The target is PTS sugar transporter subunit IIA from an uncultured Faecalibaculum species.

Target sequence: MTRILLAGHGSWAAGMKSGVEMVAGPQPAMEAVNFTGNTEQLAADLKAAAAHGQDLLVLCDLAGGYPFQCAALQFHDRPQTVVAGGVSAPMVLELVLQLEKTPAELMKLAEEAGHKAIRFMTF

Starting minibinder: SYNPARGAELAYDLAELALRYGPGYNDDQIEKTLDKNRGEFDKAILAAKSDSQAMIAVLKILQR

Predicted structure:
Amino acid sequence: MTRILLAGHGSWAAGMKSGVEMVAGPQPAMEAVNFTGNTEQLAADLKAAAAHGQDLLVLCDLAGGYPFQCAALQFHDRPQTVVAGGVSAPMVLELVLQLEKTPAELMKLAEEAGHKAIRFMTF
Amino acid sequence: SYNPARGAELAYDLAELALRYGPGYNDDQIEKTLDKNRGEFDKAILAAKSDSQAMIAVLKILQR
């Protein structure tokens, strides 16, 4: 089973977890880590959240942002781990019923869902 | 198998995003910083064995 680790600036991760759970119900395999400027705390929080040893999908607000860089540099030797950025709510919602899949399989599904979910109206 | 042209595309895209969204953001310095590190980036990308290794290598160079 793959676990989801949301990591982002300010309250982004907590807000994403809250919004996803409002739509899809409780998600015990999904954890949120907030980056509020303390780089040492972020590194410790990421380490603690990944200590379970299961397959891991890290989903970040911004590819190249500090939470993304910190997770990528910390986990680059961790097997069955993917670190991604530019994550939207539809990307996360696509995954929560499919956690038996590997992180790589999940990320392919999330990428497609994120692109397909962009809709708008111009008035 | 690893394609270094693909690896370079991904690694340079990530390096730009890291400079844009990472600590010490300065839009005026992004291209200058990429150009300054181009030799070291290209060497690391060619030595990589996967897209992920190429991307990690550029992050490590930028972190120094």

All structures and binding effects here were computed rather than measured, and they could be mistaken.

## Step 1: Two small residues in helix 1

For the p.Ala18Leu/p.Gly22Gln variant, predicted target affinity was far lower than for the starting design, which remained the incumbent, or best design so far. Binder Ala18 had only brushed target Gly64 and Gln69, while leucine packed against both. Gln22 kept just a graze of target Gln69, and binder Pro23 lost target Tyr66. Added bulk beside the target's loop may have shifted the fit, though neither swap was tested alone.

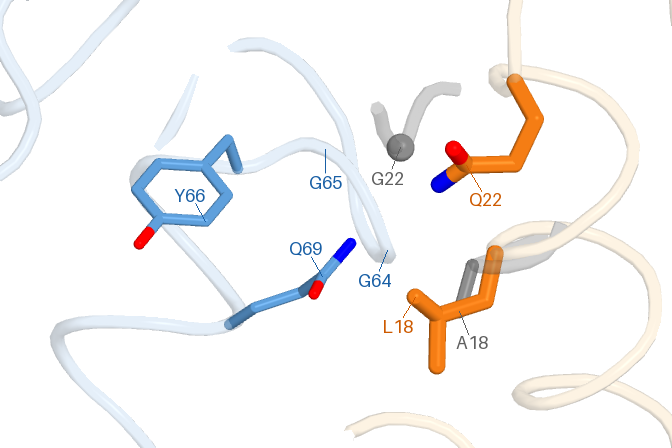
The p.Ala18Leu/p.Gly22Gln swaps, with old side chains in gray, new ones in orange, and target Gly64, Gly65, Tyr66 and Gln69 in blue. These views use one predicted model apiece and draw its polar contacts as dashes; the text goes by what most predictions agree on, which may be fewer bonds.

## Step 2: Two new charges

With p.Asn3Asp/p.Leu17Lys, the binder was predicted to grip the target more tightly, and both swaps were carried forward. Binder position 3 made no lasting contact either way. In helix 1, Lys17 rested on target Ala63 as leucine had, which lysine's long hydrocarbon stem allows. Binder Tyr21 gained target Gly65 and binder Leu59 gained Leu73, while Pro23 lost target Tyr66. The credit belonged to the pair.

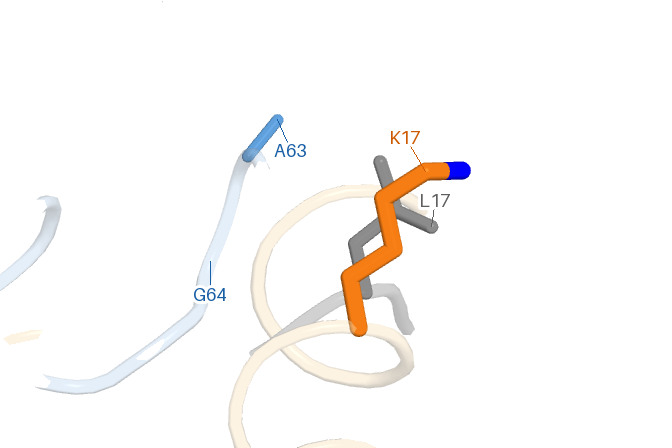
The p.Leu17Lys swap beside target Ala63 and Gly64.

## Step 3: Alanine at 21, methionine at 59

Edited by p.Tyr21Ala/p.Leu59Met, the binder was expected to bind less strongly than the incumbent. In helix 1, Ala21 kept target Leu62 but lost Gly65. In helix 3, Met59 kept target Gln69 and traded Leu73 for Phe68. Either thinner coverage of the target's loop or altered packing on its helix could have been responsible.

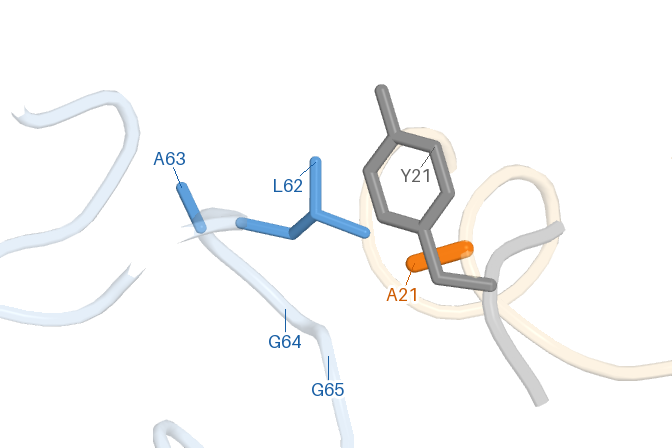
The p.Tyr21Ala swap beside target Leu62 through Gly65.

## Step 4: Phenylalanine at 21, lysine at 59

The p.Tyr21Phe/p.Leu59Lys variant was predicted to bind far less avidly than the incumbent. No reliable bound arrangement emerged, so there were no new contacts to read. Binder Leu59 had lain against target Gln69 and Leu73, and putting a charge on that partly greasy surface was a plausible cost.

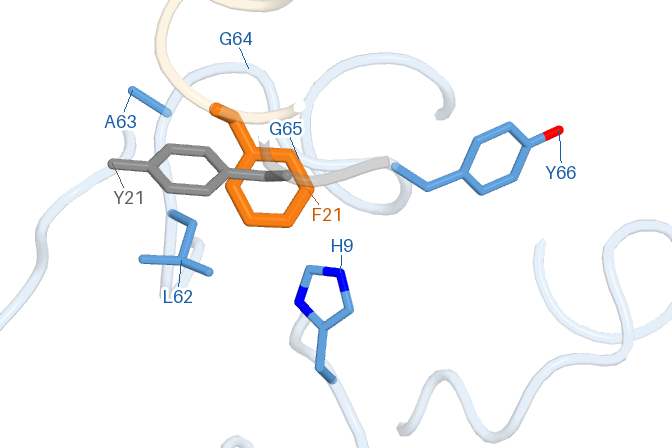
The p.Tyr21Phe swap with target His9 and Leu62 through Tyr66.

## Step 5: A ring at 14

Once the binder acquired p.Leu14Phe, the modelled complex was much less stable. Both side chains reached from helix 1 to target Phe68, but other contacts moved. The backbone of binder Ala18 gained a hydrogen bond to target Gln69 and Pro23 regained target Tyr66, while binder Tyr21 and Ile56 lost target Gly65 and Leu73, respectively. The larger, rigid ring probably changed how the binder sat.

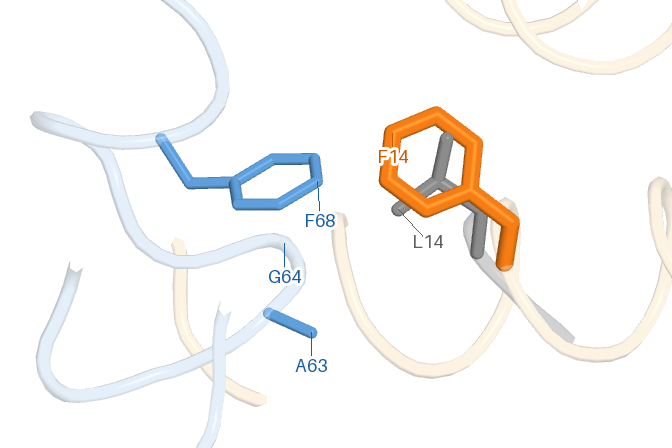
The p.Leu14Phe swap near target Ala63, Gly64 and Phe68.

## Step 6: Proline at 21

Following p.Tyr21Pro, the complex showed severely impaired predicted binding. Tyrosine had covered target Leu62 and Gly65, whereas proline scarcely reached Leu62. Proline also lacks the backbone NH that helices use for hydrogen bonding, so it may have distorted helix 1 as well.

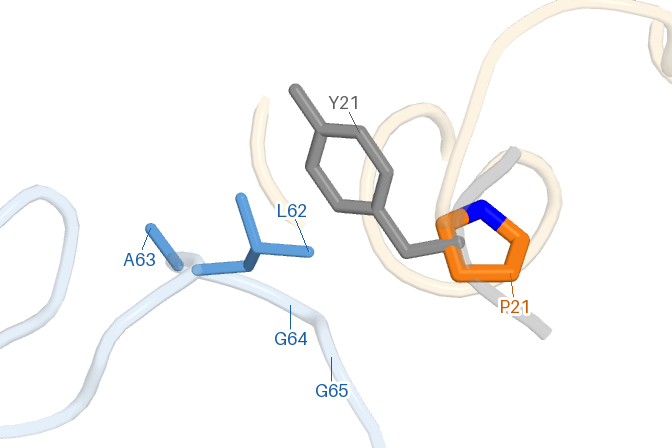
The p.Tyr21Pro swap beside target Leu62 through Gly65.

## Step 7: Tryptophan at 21, methionine at 56

Computed affinity for p.Tyr21Trp/p.Ile56Met was lower than the incumbent's. Despite its size, binder Trp21 held only target Leu62 and lost Gly65. Met56 kept isoleucine's target partners Ala72, Leu73 and His76, but binder Leu59 came off target Gln69 and Leu73, and binder Lys60 moved from Leu73 to His76. Helix 3 seemed less well seated, through either swap or both.

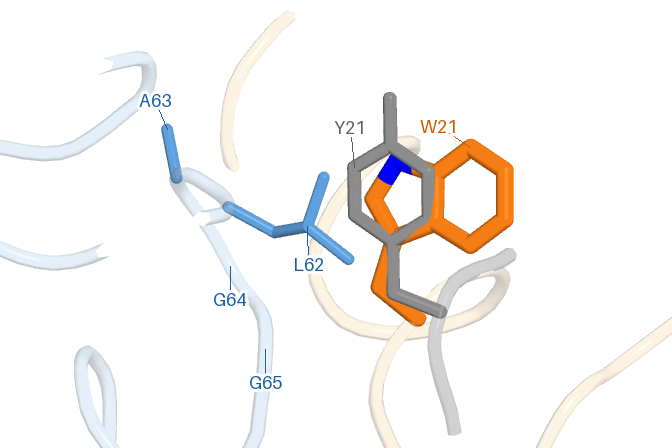
The p.Tyr21Trp swap beside target Leu62 through Gly65.

## Step 8: Alanine at 17

With p.Lys17Ala, the modelled binder appeared to hold the target less tightly. Lysine's packing on target Ala63 dwindled to glancing contact with Ala63 and Gly64. Binder Tyr21 also lost target Gly65, although Pro23 picked up target Tyr66. This lone swap suggested that position 17 needed enough length to reach the loop.

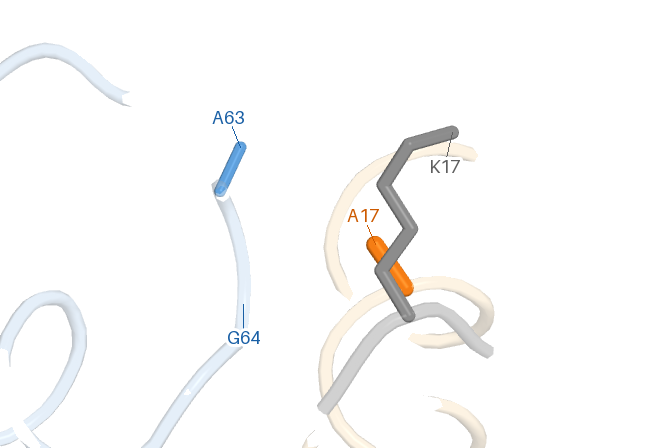
The p.Lys17Ala swap beside target Ala63 and Gly64.

## Step 9: The N-terminus

Edited by p.Ser1Asn, the binder was expected to bind about as strongly as before, and the incumbent stayed. Neither residue at this loop position made steady contact with the target, so exchanging one small polar group for another presumably mattered little.

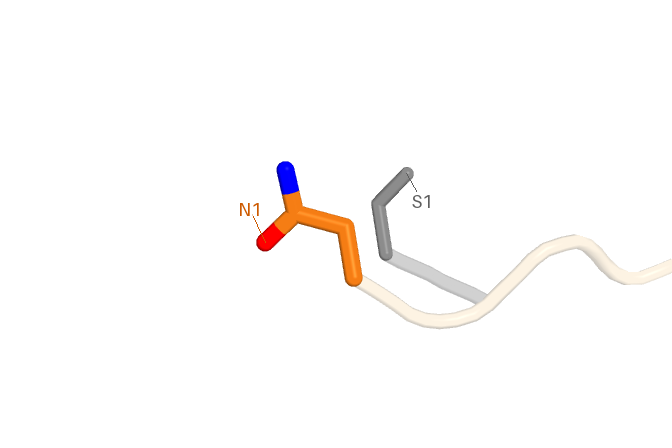
The p.Ser1Asn swap, with no target residue close enough to draw.

## Step 10: Glutamate at 10, leucine at 21

The p.Leu10Glu/p.Tyr21Leu variant was predicted to bind about as well as the incumbent and was not kept. Position 10 in helix 1 stayed off the interface. Binder Leu21 retained tyrosine's target partners Leu62 and Gly65 and added Gly64, suggesting that an aromatic ring was dispensable there.

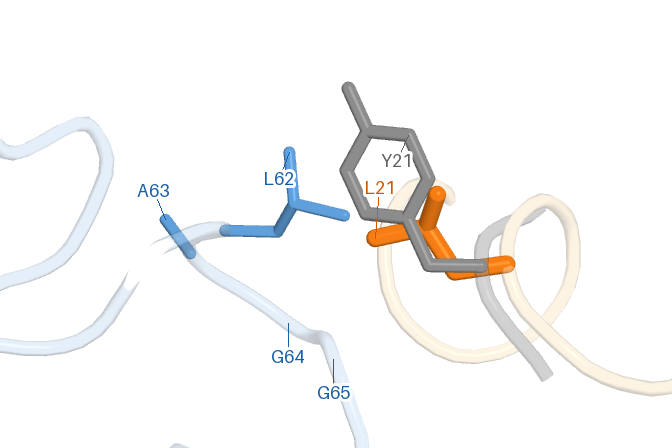
The p.Tyr21Leu swap beside target Leu62 through Gly65.

## Step 11: A ring near the end of helix 3

When the binder acquired p.Gln63Phe, the computed complex was about as stable as before, so glutamine stayed. Binder Gln63 had hydrogen-bonded to target Gln69 and leaned on Leu73, while phenylalanine simply packed against Gln69. The backbone of binder Ala18 gained a hydrogen bond to that glutamine, and Tyr21 lost target Gly65. Gains and losses may have cancelled.

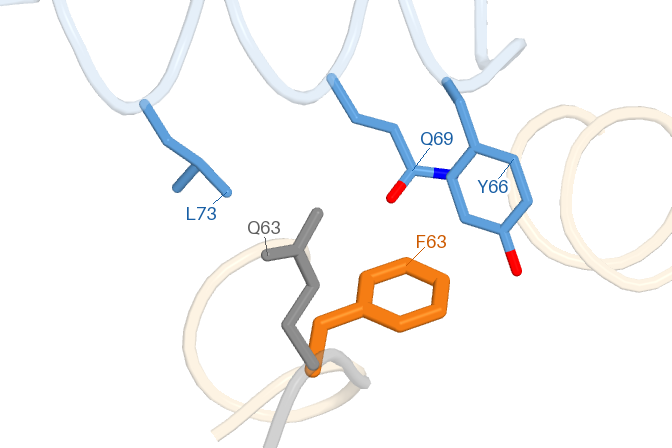
The p.Gln63Phe swap near target Tyr66, Gln69 and Leu73.

## Step 12: Valine at 18, phenylalanine at 21

Following p.Ala18Val/p.Tyr21Phe, predicted binding was essentially unchanged, and the incumbent stood. Binder Val18 added target Gln69 to alanine's contact with Gly64, while Phe21 kept target Leu62 but lost Gly65. Phenylalanine's acceptance here made binder Lys59 the likelier culprit in step 4, without proving it.

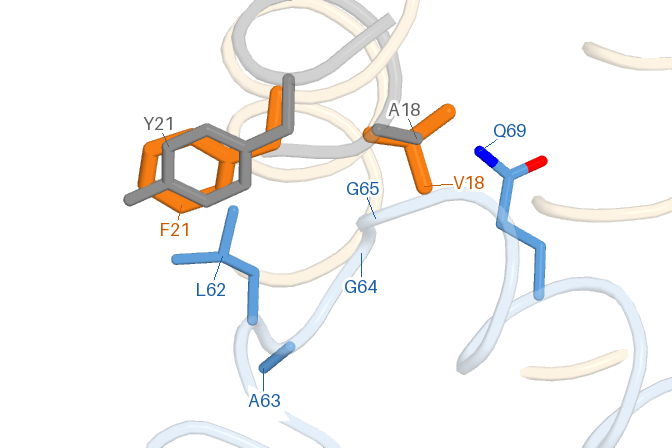
The p.Ala18Val/p.Tyr21Phe swaps with target Leu62 through Gly65 and Gln69.

## Step 13: Asparagine at 21

For p.Tyr21Asn, predicted affinity was higher, and this variant became the incumbent. Asparagine gave up target Gly65 but still packed against Leu62, and it formed a hydrogen bond to the backbone of Ala63. A loop of alanine and glycines leaves its backbone accessible, which probably suited a short amide. The gain came even though binder Ile56 lost target Leu73 and binder Gln63 lost its hold on Gln69 and Leu73.

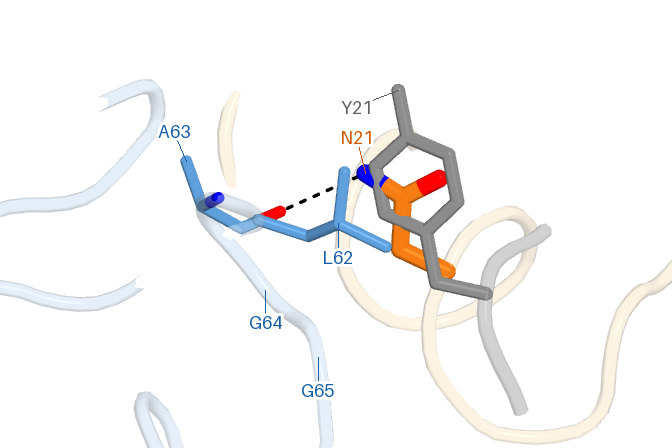
The p.Tyr21Asn swap beside target Leu62 through Gly65.

## Step 14: Alanine at 17, arginine at 23

With p.Lys17Ala/p.Pro23Arg, the binder was predicted to bind less tightly than the new incumbent. Ala17 again only skimmed target Ala63 and Gly64. In the binder's loop, Pro23 had grazed target Tyr66, and arginine found no steady partner. Binder Gly22 gained a backbone-to-backbone hydrogen bond with target Gly64 and Ile56 regained target Leu73, apparently without compensating. The result echoed step 8, though arginine may have contributed.

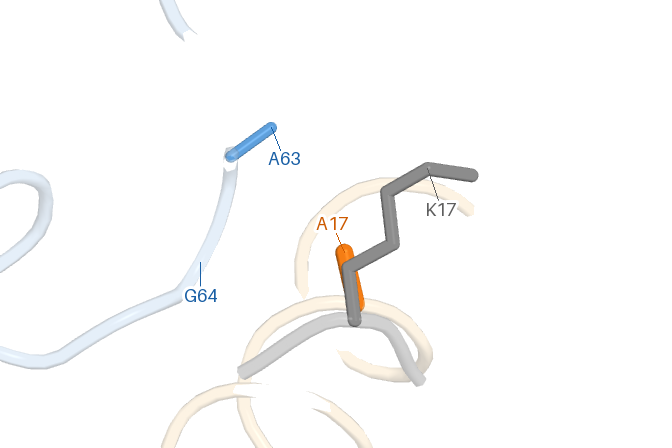
The p.Lys17Ala swap next to target Ala63 and Gly64.

## Step 15: Leucine at 21, methionine at 63

Edited by p.Asn21Leu/p.Gln63Met, the binder was expected to bind far less strongly. Packing actually spread: Leu21 covered target Leu62 and Gly65, binder Ala18 met target Gly64, and Met63 lay against target Tyr66, Gln69 and Leu73, where glutamine had only grazed Leu73. But the hydrogen bond to target Ala63 vanished. That loss was a plausible cause, although methionine's share could not be separated.

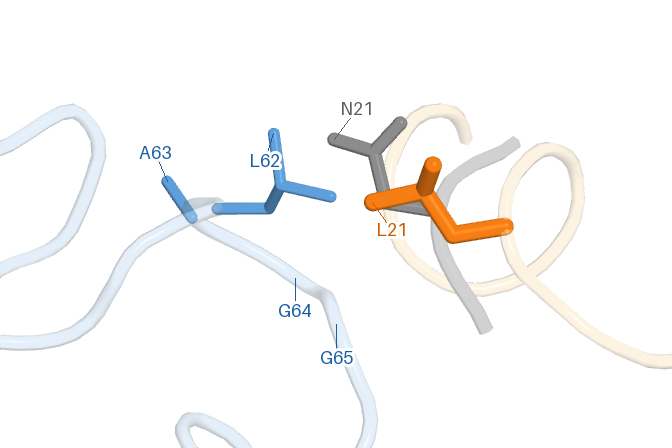
The p.Asn21Leu swap beside target Leu62 through Gly65.

## Step 16: Alanine at 53

After the binder acquired p.Gln53Ala, the modelled complex was about as stable as the incumbent's, and the swap was dropped. Although it sat in helix 3, position 53 had no persistent target contact with either side chain.

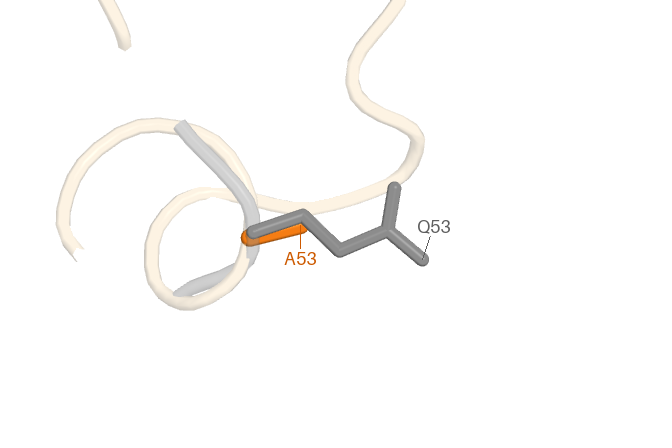
The p.Gln53Ala swap, with no target residue near enough to show.

## Step 17: A charge reversal in helix 2

Following p.Glu31Lys, the complex showed much the same predicted binding, and glutamate stayed. Neither residue engaged the target steadily, which probably explained the indifference to charge.

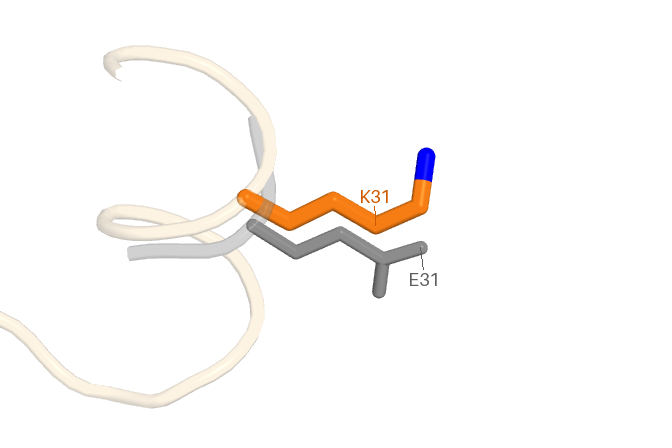
The p.Glu31Lys swap, with no target residue in drawing range.

## What this target wants

The best design carried p.Asn3Asp/p.Leu17Lys/p.Tyr21Asn. It was predicted to bind far better than the starting design, and its interface was modelled with confidence.

Final minibinder: SYDPARGAELAYDLAEKALRNGPGYNDDQIEKTLDKNRGEFDKAILAAKSDSQAMIAVLKILQR

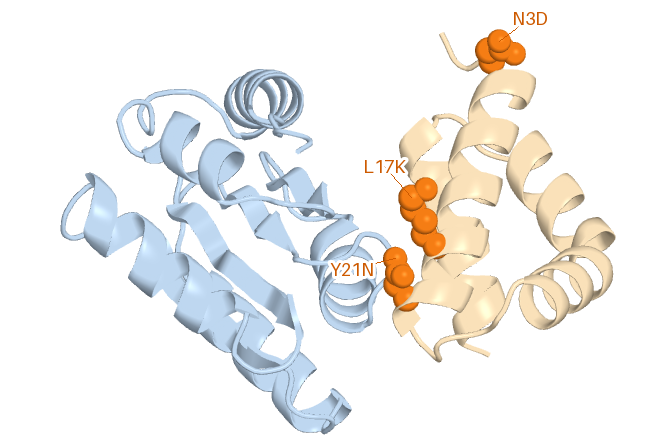
The final complex, with the target in pale blue, the binder in pale orange and the side chains changed from the start as orange spheres.

The predictions favored a binder that treated two target surfaces differently. Against the loop from Leu62 to Gly65, they preferred a short amide at binder position 21, where asparagine could both pack on Leu62 and hydrogen-bond to the Ala63 backbone. They also favored a long side chain at 17, although lysine's advantage over leucine was never separated from p.Asn3Asp.

Against the target's helix, they favored mostly aliphatic packing: binder Leu14 on target Phe68, Ile56 on Ala72 and His76, Leu59 on Gln69 and Leu73, and Lys60 on Leu73. A small residue suited binder position 18 beside target Gln69, with valine tolerated in one pairing.

The clearest things to avoid in the binder, by these predictions, were phenylalanine at 14, proline at 21 and alanine at 17. Paired swaps also cast doubt on a charge at 59, on enlarging 18 and 22 together, and on trading the Asn21 hydrogen bond for more hydrophobic contact.